# Substitutions in a nanobody against an *Ereboglobus* carrier domain-containing protein

The target was a carrier domain-containing protein from *Ereboglobus*, or possibly one domain of it.

Target sequence: MSPQQPDTNPSEKLSRYEPEVREAYARYCETGDVDAVQIVIIAMVREHLPKPSDAPITDEQKLVEDLGYDSLAVAEVVFAIEDTFGLRIETSEIMQISTVGSLKEFIAKKLGPKNE

Starting nanobody, numbered sequentially along the chain: QVQLQESGGGLVQPGGSLRLSCAASGFTYSDVTMGWFRQAPGKEREFVAASTWDGSRTNYADSVKGRFTISTDNAKNTVYLQMNSLNSGDTAVYYCAAMAVYRDSGGTPRFADYWGQGTQVTVSS

Structure prediction before any mutation:
Amino acid sequence: MSPQQPDTNPSEKLSRYEPEVREAYARYCETGDVDAVQIVIIAMVREHLPKPSDAPITDEQKLVEDLGYDSLAVAEVVFAIEDTFGLRIETSEIMQISTVGSLKEFIAKKLGPKNE
Amino acid sequence: QVQLQESGGGLVQPGGSLRLSCAASGFTYSDVTMGWFRQAPGKEREFVAASTWDGSRTNYADSVKGRFTISTDNAKNTVYLQMNSLNSGDTAVYYCAAMAVYRDSGGTPRFADYWGQGTQVTVSS
């Protein structure tokens, strides 16, 4: 019996995402590839849209005004990010995030300059 | 002031049930989500369940789907978590949270969160 890979546990928070997203997360975990984090963030933003949509998500879109995020969607995406990346995001920091691009930039800053 | 107080925690045998309550007061926001989170010793805080205040939208962590049910009673300003088929992995401090999106005086969306003190749930054989 081969050793099990803990990051593929069925209770893993990314199990519902497409293989490309899971591969990007694994790449981040292994190499600190911050560009891979952006792929994961976009997937999470789409996953938590209050009204599901296949439309492209762009950095300029505002989470509340353009994507229709309500309090549940904001809470869901924030906690999914905290859980997935092992972060704590304070309320004062959330107040500074308005667009998809600012969210991606904020998370990249929280994770710091690559695996150092 | 928003205040949240959990109750209903305790010691329960595997397979048992508990119902947690969270009394909420001081709400002035129109877009509010109530949630339950948990933290086991040595682990990070984990999302369990959430519901919009009117109950129209809910979400559950995969680990609790089918076993836990979140509900709201707006007349009593209370949110509940019914926990069935409990196992040792459910042992944790459970926190009630209120999460709101509101607009400041300039019309900008803002986020606020409020947390209770937590209630201990222990599942032991």

All structures and effects on binding described here were computational predictions, not measurements.

## Trial 1: D31->E

The substitution D31->E in CDR1 was predicted to impair binding severely. In the parent, here the starting nanobody, D31 lay against the target's D70 and S71 and hydrogen-bonded to both the side chain and backbone of S71. The variant could not be placed on the target with confidence. Glutamate keeps the charge but adds a methylene, which suggested that those bonds needed the shorter reach of aspartate.

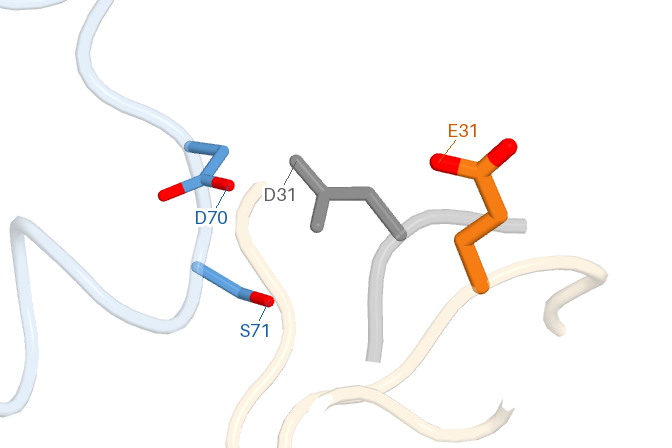
D31->E laid onto the parent's pose, with the old side chain in gray, the new one in orange and the target's D70 and S71 in blue. Only one of the repeated predictions is pictured each time, with dashes for its possible hydrogen bonds; only those that persist from model to model count as bonds in the text.

## Trial 2: D31->Q/A112->Y

With D31->Q/A112->Y, the nanobody was expected to be a far weaker binder. Glutamine removed a negative charge close to the target's D70, but it also lengthened the side chain that had bonded to S71. In CDR3, a bulky tyrosine replaced an alanine that had only grazed the target's T91. No reliable pose emerged, and either substitution could have been responsible.

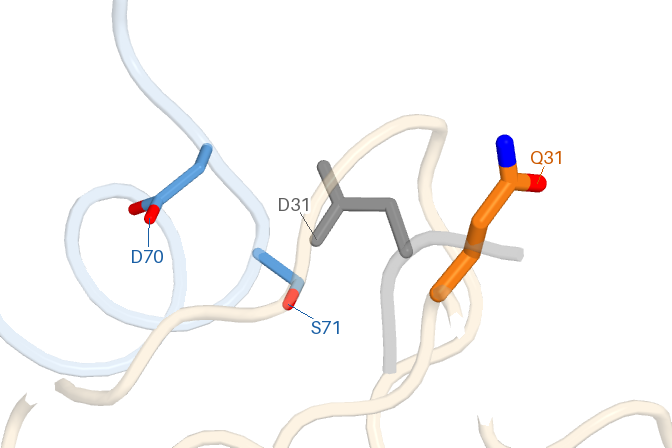
D31->Q laid onto the parent's pose, beside the target's D70 and S71.

## Trial 3: T52->P/F111->R/D113->Y

The combination T52->P/F111->R/D113->Y was predicted to impair binding greatly. In the parent, T52 of CDR2 touched the target's L72, while in CDR3, F111 rested on V74 and I94 and D113 hydrogen-bonded to T91. The variant had no dependable pose. Placing a charged arginine against nonpolar side chains was a plausible cost, though the proline or tyrosine could also have disturbed the fit.

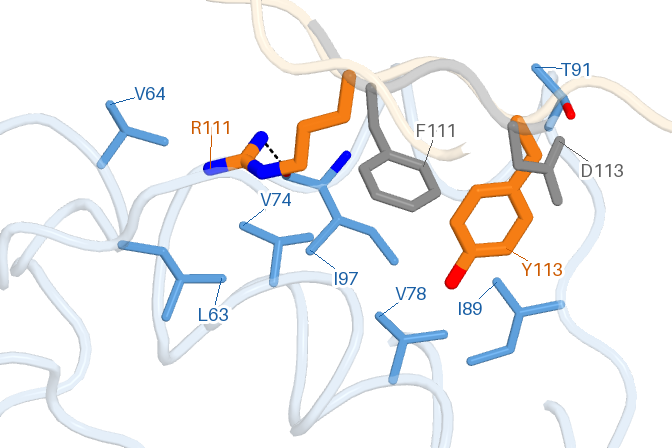
F111->R/D113->Y with the target's L63, V64, V74, V78, I89, T91 and I97.

## Trial 4: D31->K

D31->K gave what was expected to be a much weaker binder. On charge alone, lysine might have suited the target's nearby D70, yet the modelled binding mode became uncertain. Short hydrogen bonds to the target's S71, which lysine is poorly shaped to reproduce, probably mattered more than relief of the repulsion.

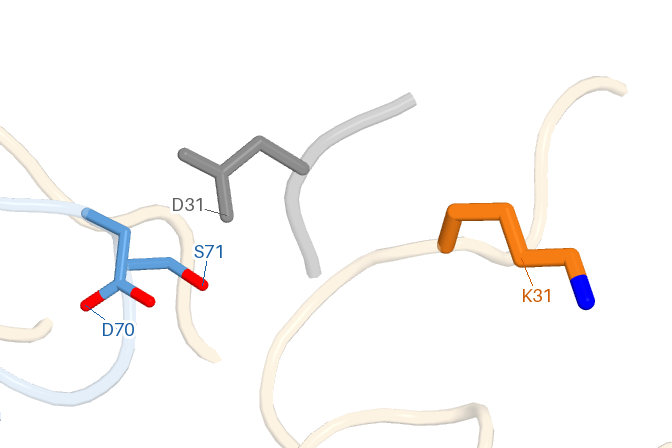
D31->K laid onto the parent's pose, next to the target's D70 and S71.

## Trial 5: R57->S/R110->M

A large loss of binding was predicted for R57->S/R110->M. The parent's R57, in CDR2, formed a salt bridge with the target's D70 and lay against P50 and L72. R110, in CDR3, hydrogen-bonded to the backbone of the target's M95. Serine cannot make the salt bridge, and methionine has no side-chain donor. The variant lacked a trustworthy pose, and the two effects could not be separated.

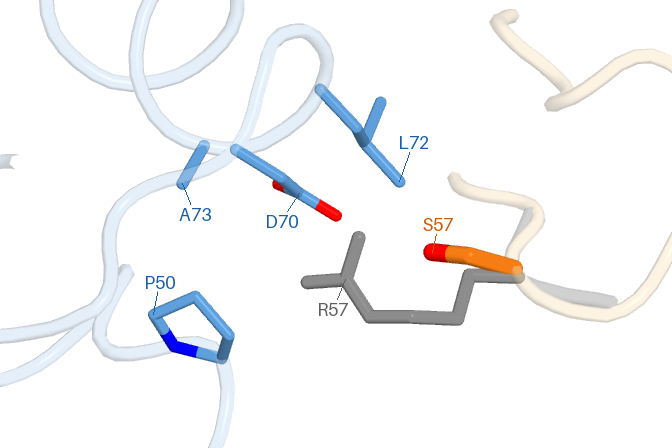
R57->S laid onto the parent's pose, with the target's P50, D70, L72 and A73.

## Trial 6: F111->V/D113->Q

F111->V/D113->Q was predicted to leave binding about the same, and the parent was retained. Valine still touched the target's V74 and I94, as phenylalanine had. Q113 kept a hydrogen bond to the target's T91, now through its own backbone, and also reached I94. In this pairing at least, neither the aromatic ring nor the negative charge appeared essential.

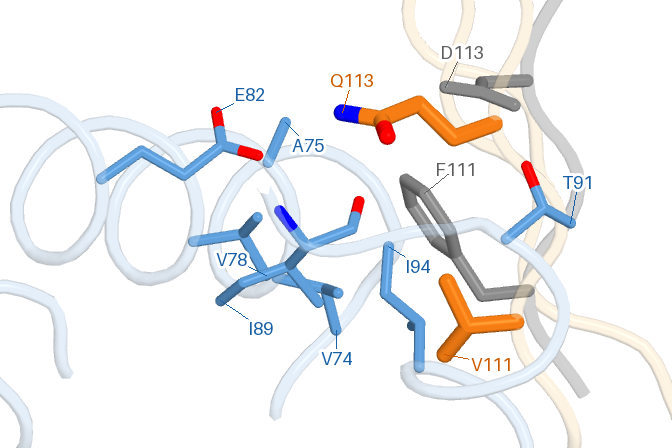
F111->V/D113->Q among the target's V74, A75, V78, E82, I89, T91 and I94.

## Trial 7: P109->Y

P109->Y in CDR3 was predicted to improve binding, and the variant became the parent. Tyrosine lay against the target's V64 and E65, just as proline had, but new contacts appeared elsewhere. The binder's M99 reached the target's I94, F111 reached L63, and R110 hydrogen-bonded to the backbone of Q96. The broad ring, or release of proline's backbone constraint, may have let the loop settle more closely.

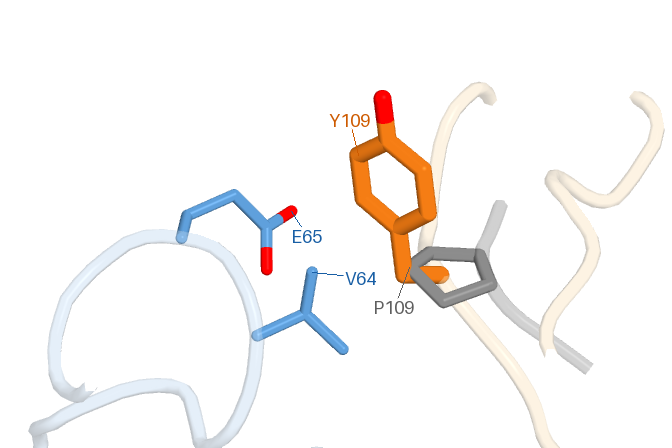
P109->Y against the target's V64 and E65.

## Trial 8: R110->L

The R110->L variant was expected to be a weaker binder than its parent. Arginine had hydrogen-bonded to the backbone of the target's Q96, whereas leucine only brushed M95 and S98. A long side chain able to donate a hydrogen bond seemed to suit this stretch of backbone better than a nonpolar one.

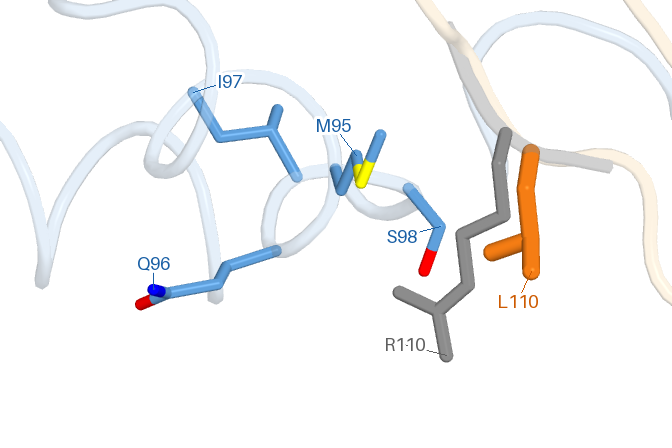
R110->L near the target's M95, Q96, I97 and S98.

## Trial 9: D31->Y/T33->Y/V101->Y

Binding was predicted to be badly impaired by D31->Y/T33->Y/V101->Y. All three original residues converged on the target's S71. D31 and T33 of CDR1 hydrogen-bonded to it, T33 also bonded to the backbone of L72, and V101 of CDR3 sat against the serine. No convincing pose remained. Large rings probably crowded this compact site, although no single tyrosine could be blamed.

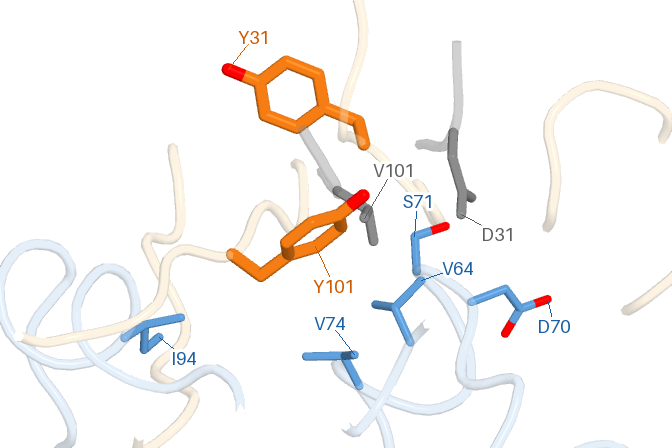
V101->Y/D31->Y laid onto the parent's pose, with the target's V64, D70, S71, V74 and I94.

## Trial 10: F111->P/D113->L

F111->P/D113->L yielded what was expected to be a stronger binder, and both substitutions were carried forward. Phenylalanine had spread across the target's L63, V64, V74, I94 and I97, while proline touched only I94 and I97. Where aspartate had engaged T91, leucine lay against the target's F79 and I94 and kept a bond to T91 through its own backbone. The framework residue W115 gained contact with F79, while F47 lost it and R110 lost its bond to Q96.

Better cover of the nonpolar surface at F79 and I94 may have outweighed these losses, but the credit belonged to the pair.

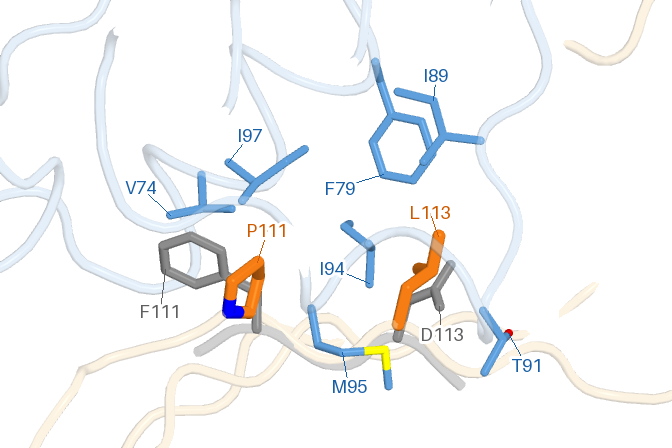
F111->P/D113->L with the target's V74, F79, I89, T91, I94, M95 and I97.

## Trial 11: P111->N

P111->N was predicted to impair binding. Proline had rested on the target's I94 and I97, whereas asparagine touched V74 and I94 and hydrogen-bonded to the backbone of I97. Meanwhile, the binder's M99 lost contact with the target's V78, and L113 with I94. The new bond apparently did not repay the looser packing and the cost of putting an amide in a nonpolar setting.

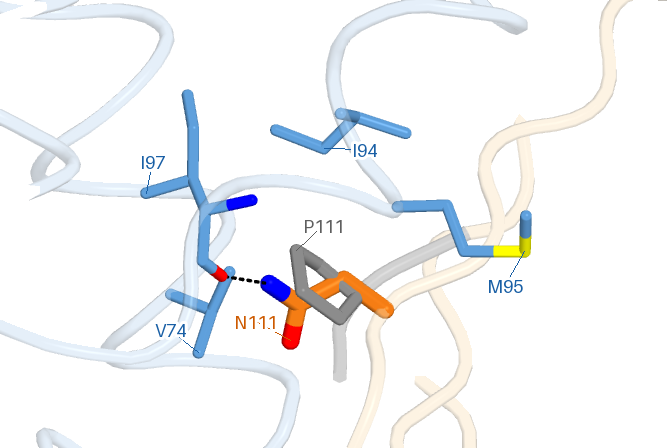
P111->N beside the target's V74, I94, M95 and I97.

## Trial 12: D31->R

With D31->R, a far weaker binder was expected. The parent's aspartate still hydrogen-bonded to the side chain and backbone of the target's S71, and the arginine variant had no secure pose. As with glutamate and lysine, the result suggested that a longer side chain could not stand in for aspartate, whatever its charge.

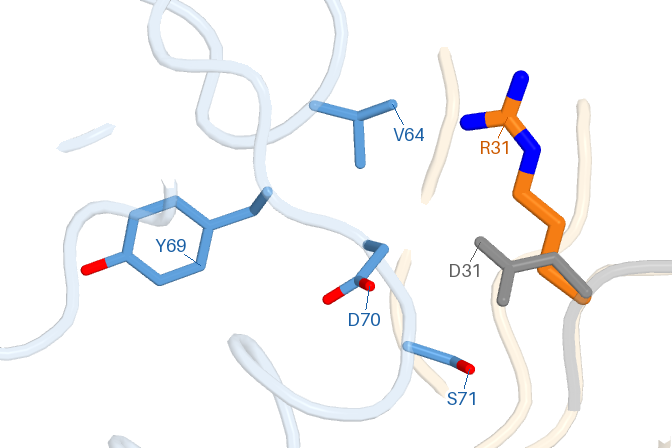
D31->R with the target's V64, Y69, D70 and S71.

## Trial 13: L113->T

L113->T was predicted to impair binding sharply. Threonine hydrogen-bonded to the target's T91 and touched I94, but lacked leucine's contact with F79. The binder's W115 also lost F79, P111 lost I97 and M99 lost V78, while D31 and M99 gained contacts with D70 and S71, respectively. Polarity alone was an unlikely explanation, since earlier designs had accommodated aspartate and glutamine here. In this parent, leucine seemed to support the packing of its neighbours in a way that short, branched threonine did not.

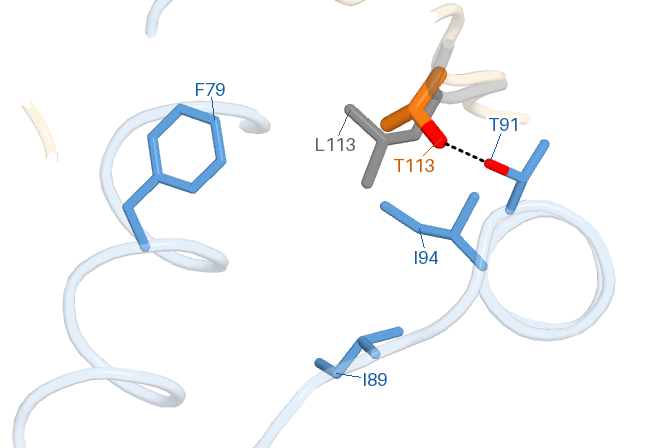
L113->T with the target's F79, I89, T91 and I94.

## Trial 14: D31->N/R57->S/P111->Q

The D31->N/R57->S/P111->Q variant was expected to be a much weaker binder. It altered the residue bonded to the target's S71, removed the salt bridge to D70 and replaced proline's contact with I94 and I97 by a polar side chain. Its position on the target was uncertain. Asparagine is about the size of aspartate, but the accompanying substitutions obscured whether it would have been tolerated alone.

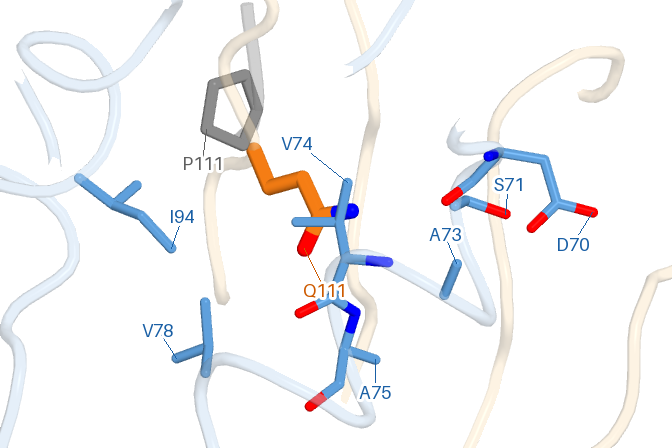
P111->Q laid onto the parent's pose, with the target's D70, S71, A73, V74, A75, V78 and I94.

## Trial 15: P111->T

For P111->T, the prediction was a large impairment of binding. Threonine touched the target's V74 and hydrogen-bonded to the backbone of I94, giving up proline's packing on I94 and I97. The binder's M99 lost contact with V78, and R110 lost a bond to the backbone of the target's M95. Again a polar residue appeared to unsettle the loop, although the contacts did not clearly explain why threonine fared worse than asparagine.

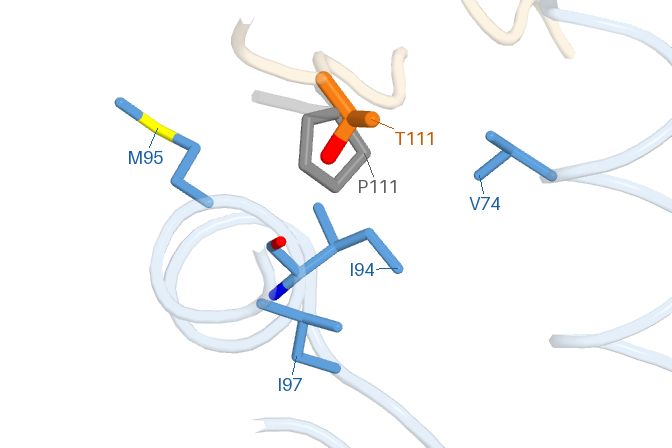
P111->T beside the target's V74, I94, M95 and I97.

## Trial 16: A50->L/T52->L/M99->V

A50->L/T52->L/M99->V was predicted to improve binding and became the new parent. In CDR2, A50 had made no lasting contact, whereas leucine reached the target's helical residues L72, A75 and E76. L52 touched L72, as threonine had. In CDR3, V99 kept methionine's contacts with the target's V74 and A75, and touched F79 instead of V78 and I94. Fuller nonpolar cover of this helix was a likely reason for the gain, though none of the substitutions was tested alone.

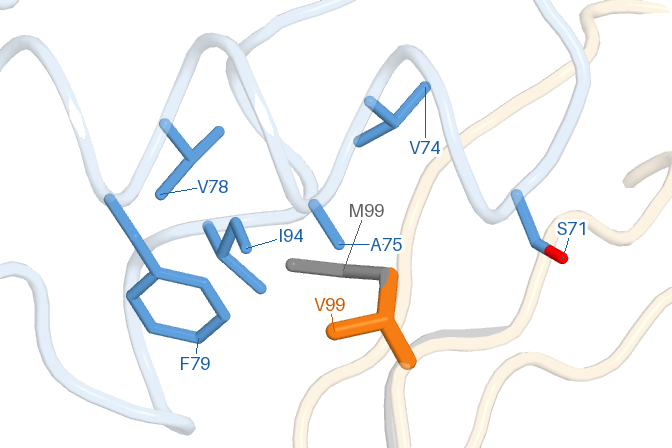
M99->V with the target's S71, V74, A75, V78, F79 and I94.

## Trial 17: L52->D/R57->Y

L52->D/R57->Y was expected to make a far weaker binder. Aspartate did not maintain leucine's contact with the target's L72. Tyrosine lay against L72 and E76, but lacked arginine's salt bridge to D70. The binder's L50 also lost L72 and A75, and the backbone bond to S71 passed from T33 to D31. New contacts of T33 with A75 and F47 with F79 evidently did not compensate. Adding a negative charge and removing a positive one probably suited this surface poorly, with the target's acidic D70 and E76 flanking its L72.

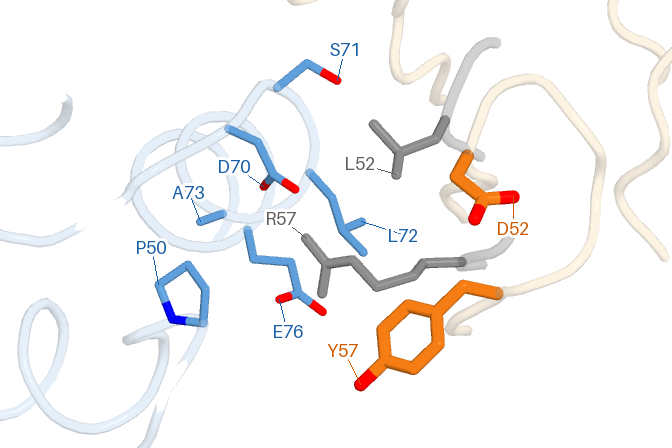
R57->Y/L52->D with the target's P50, D70, S71, L72, A73 and E76.

## Trial 18: R57->Y/A100->H

R57->Y/A100->H was predicted to impair binding. Y57 kept contact with the target's L72 and exchanged the D70 salt bridge for a hydrogen bond to E76. The binder's N59 lost its own bond to E76, L50 shifted from A75 and E76 to F79, and T33 and F47 gained contacts with A75 and F79, respectively. In CDR3, H100 only skimmed the target's S71, like the alanine before it. The contacts therefore pointed toward position 57, without excluding an effect of the histidine.

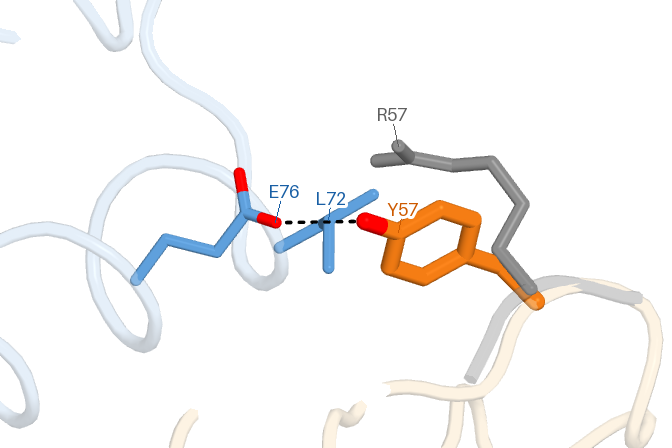
R57->Y beside the target's L72 and E76, with the parent laid onto the variant's pose.

## The final design

The best design came from trial 16 and carried A50->L/T52->L/M99->V/P109->Y/F111->P/D113->L. It had a confidently modelled interface and was expected to be a far stronger binder than the starting nanobody.

Final sequence: QVQLQESGGGLVQPGGSLRLSCAASGFTYSDVTMGWFRQAPGKEREFVALSLWDGSRTNYADSVKGRFTISTDNAKNTVYLQMNSLNSGDTAVYYCAAVAVYRDSGGTYRPALYWGQGTQVTVSS

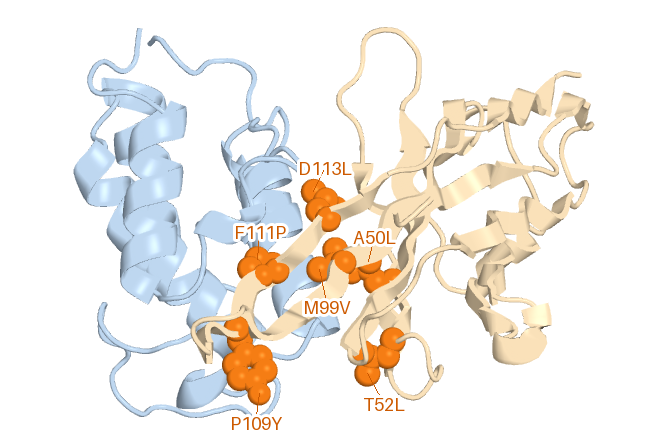
The final complex, with the target in pale blue, the binder in pale orange and the side chains that differ from the start as orange spheres.

## What the predictions favored

Around the target's D70 and S71, the predictions favored precise polar contacts. The binder's short D31 and T33 supplied hydrogen bonds to S71, with V101 alongside, and R57 supplied a salt bridge to D70. Every variant lacking D31 or R57 was predicted to bind worse, though R57 was never changed alone. N59 added a hydrogen bond to the target's E76.

The target's L72, V74, A75 and F79 suited nonpolar side chains, provided by the binder's L50, L52, V99 and L113 and the framework's F37 and W115. Toward the target's I94, M95 and I97, the favored arrangement was a nonpolar residue at binder position 111, best seen as proline paired with L113, together with R110 bonding to the target's backbone. Tyrosine was preferred to proline at binder position 109, against the target's V64 and E65.

The choices to avoid were longer side chains at binder position 31, leucine at 110, polar residues at 111 and threonine in place of L113. Bulky rings around the target's S71 and an acid at binder position 52 were also disfavored, though only in combinations. A new hydrogen bond was not enough to improve predicted binding when the packing around it was lost.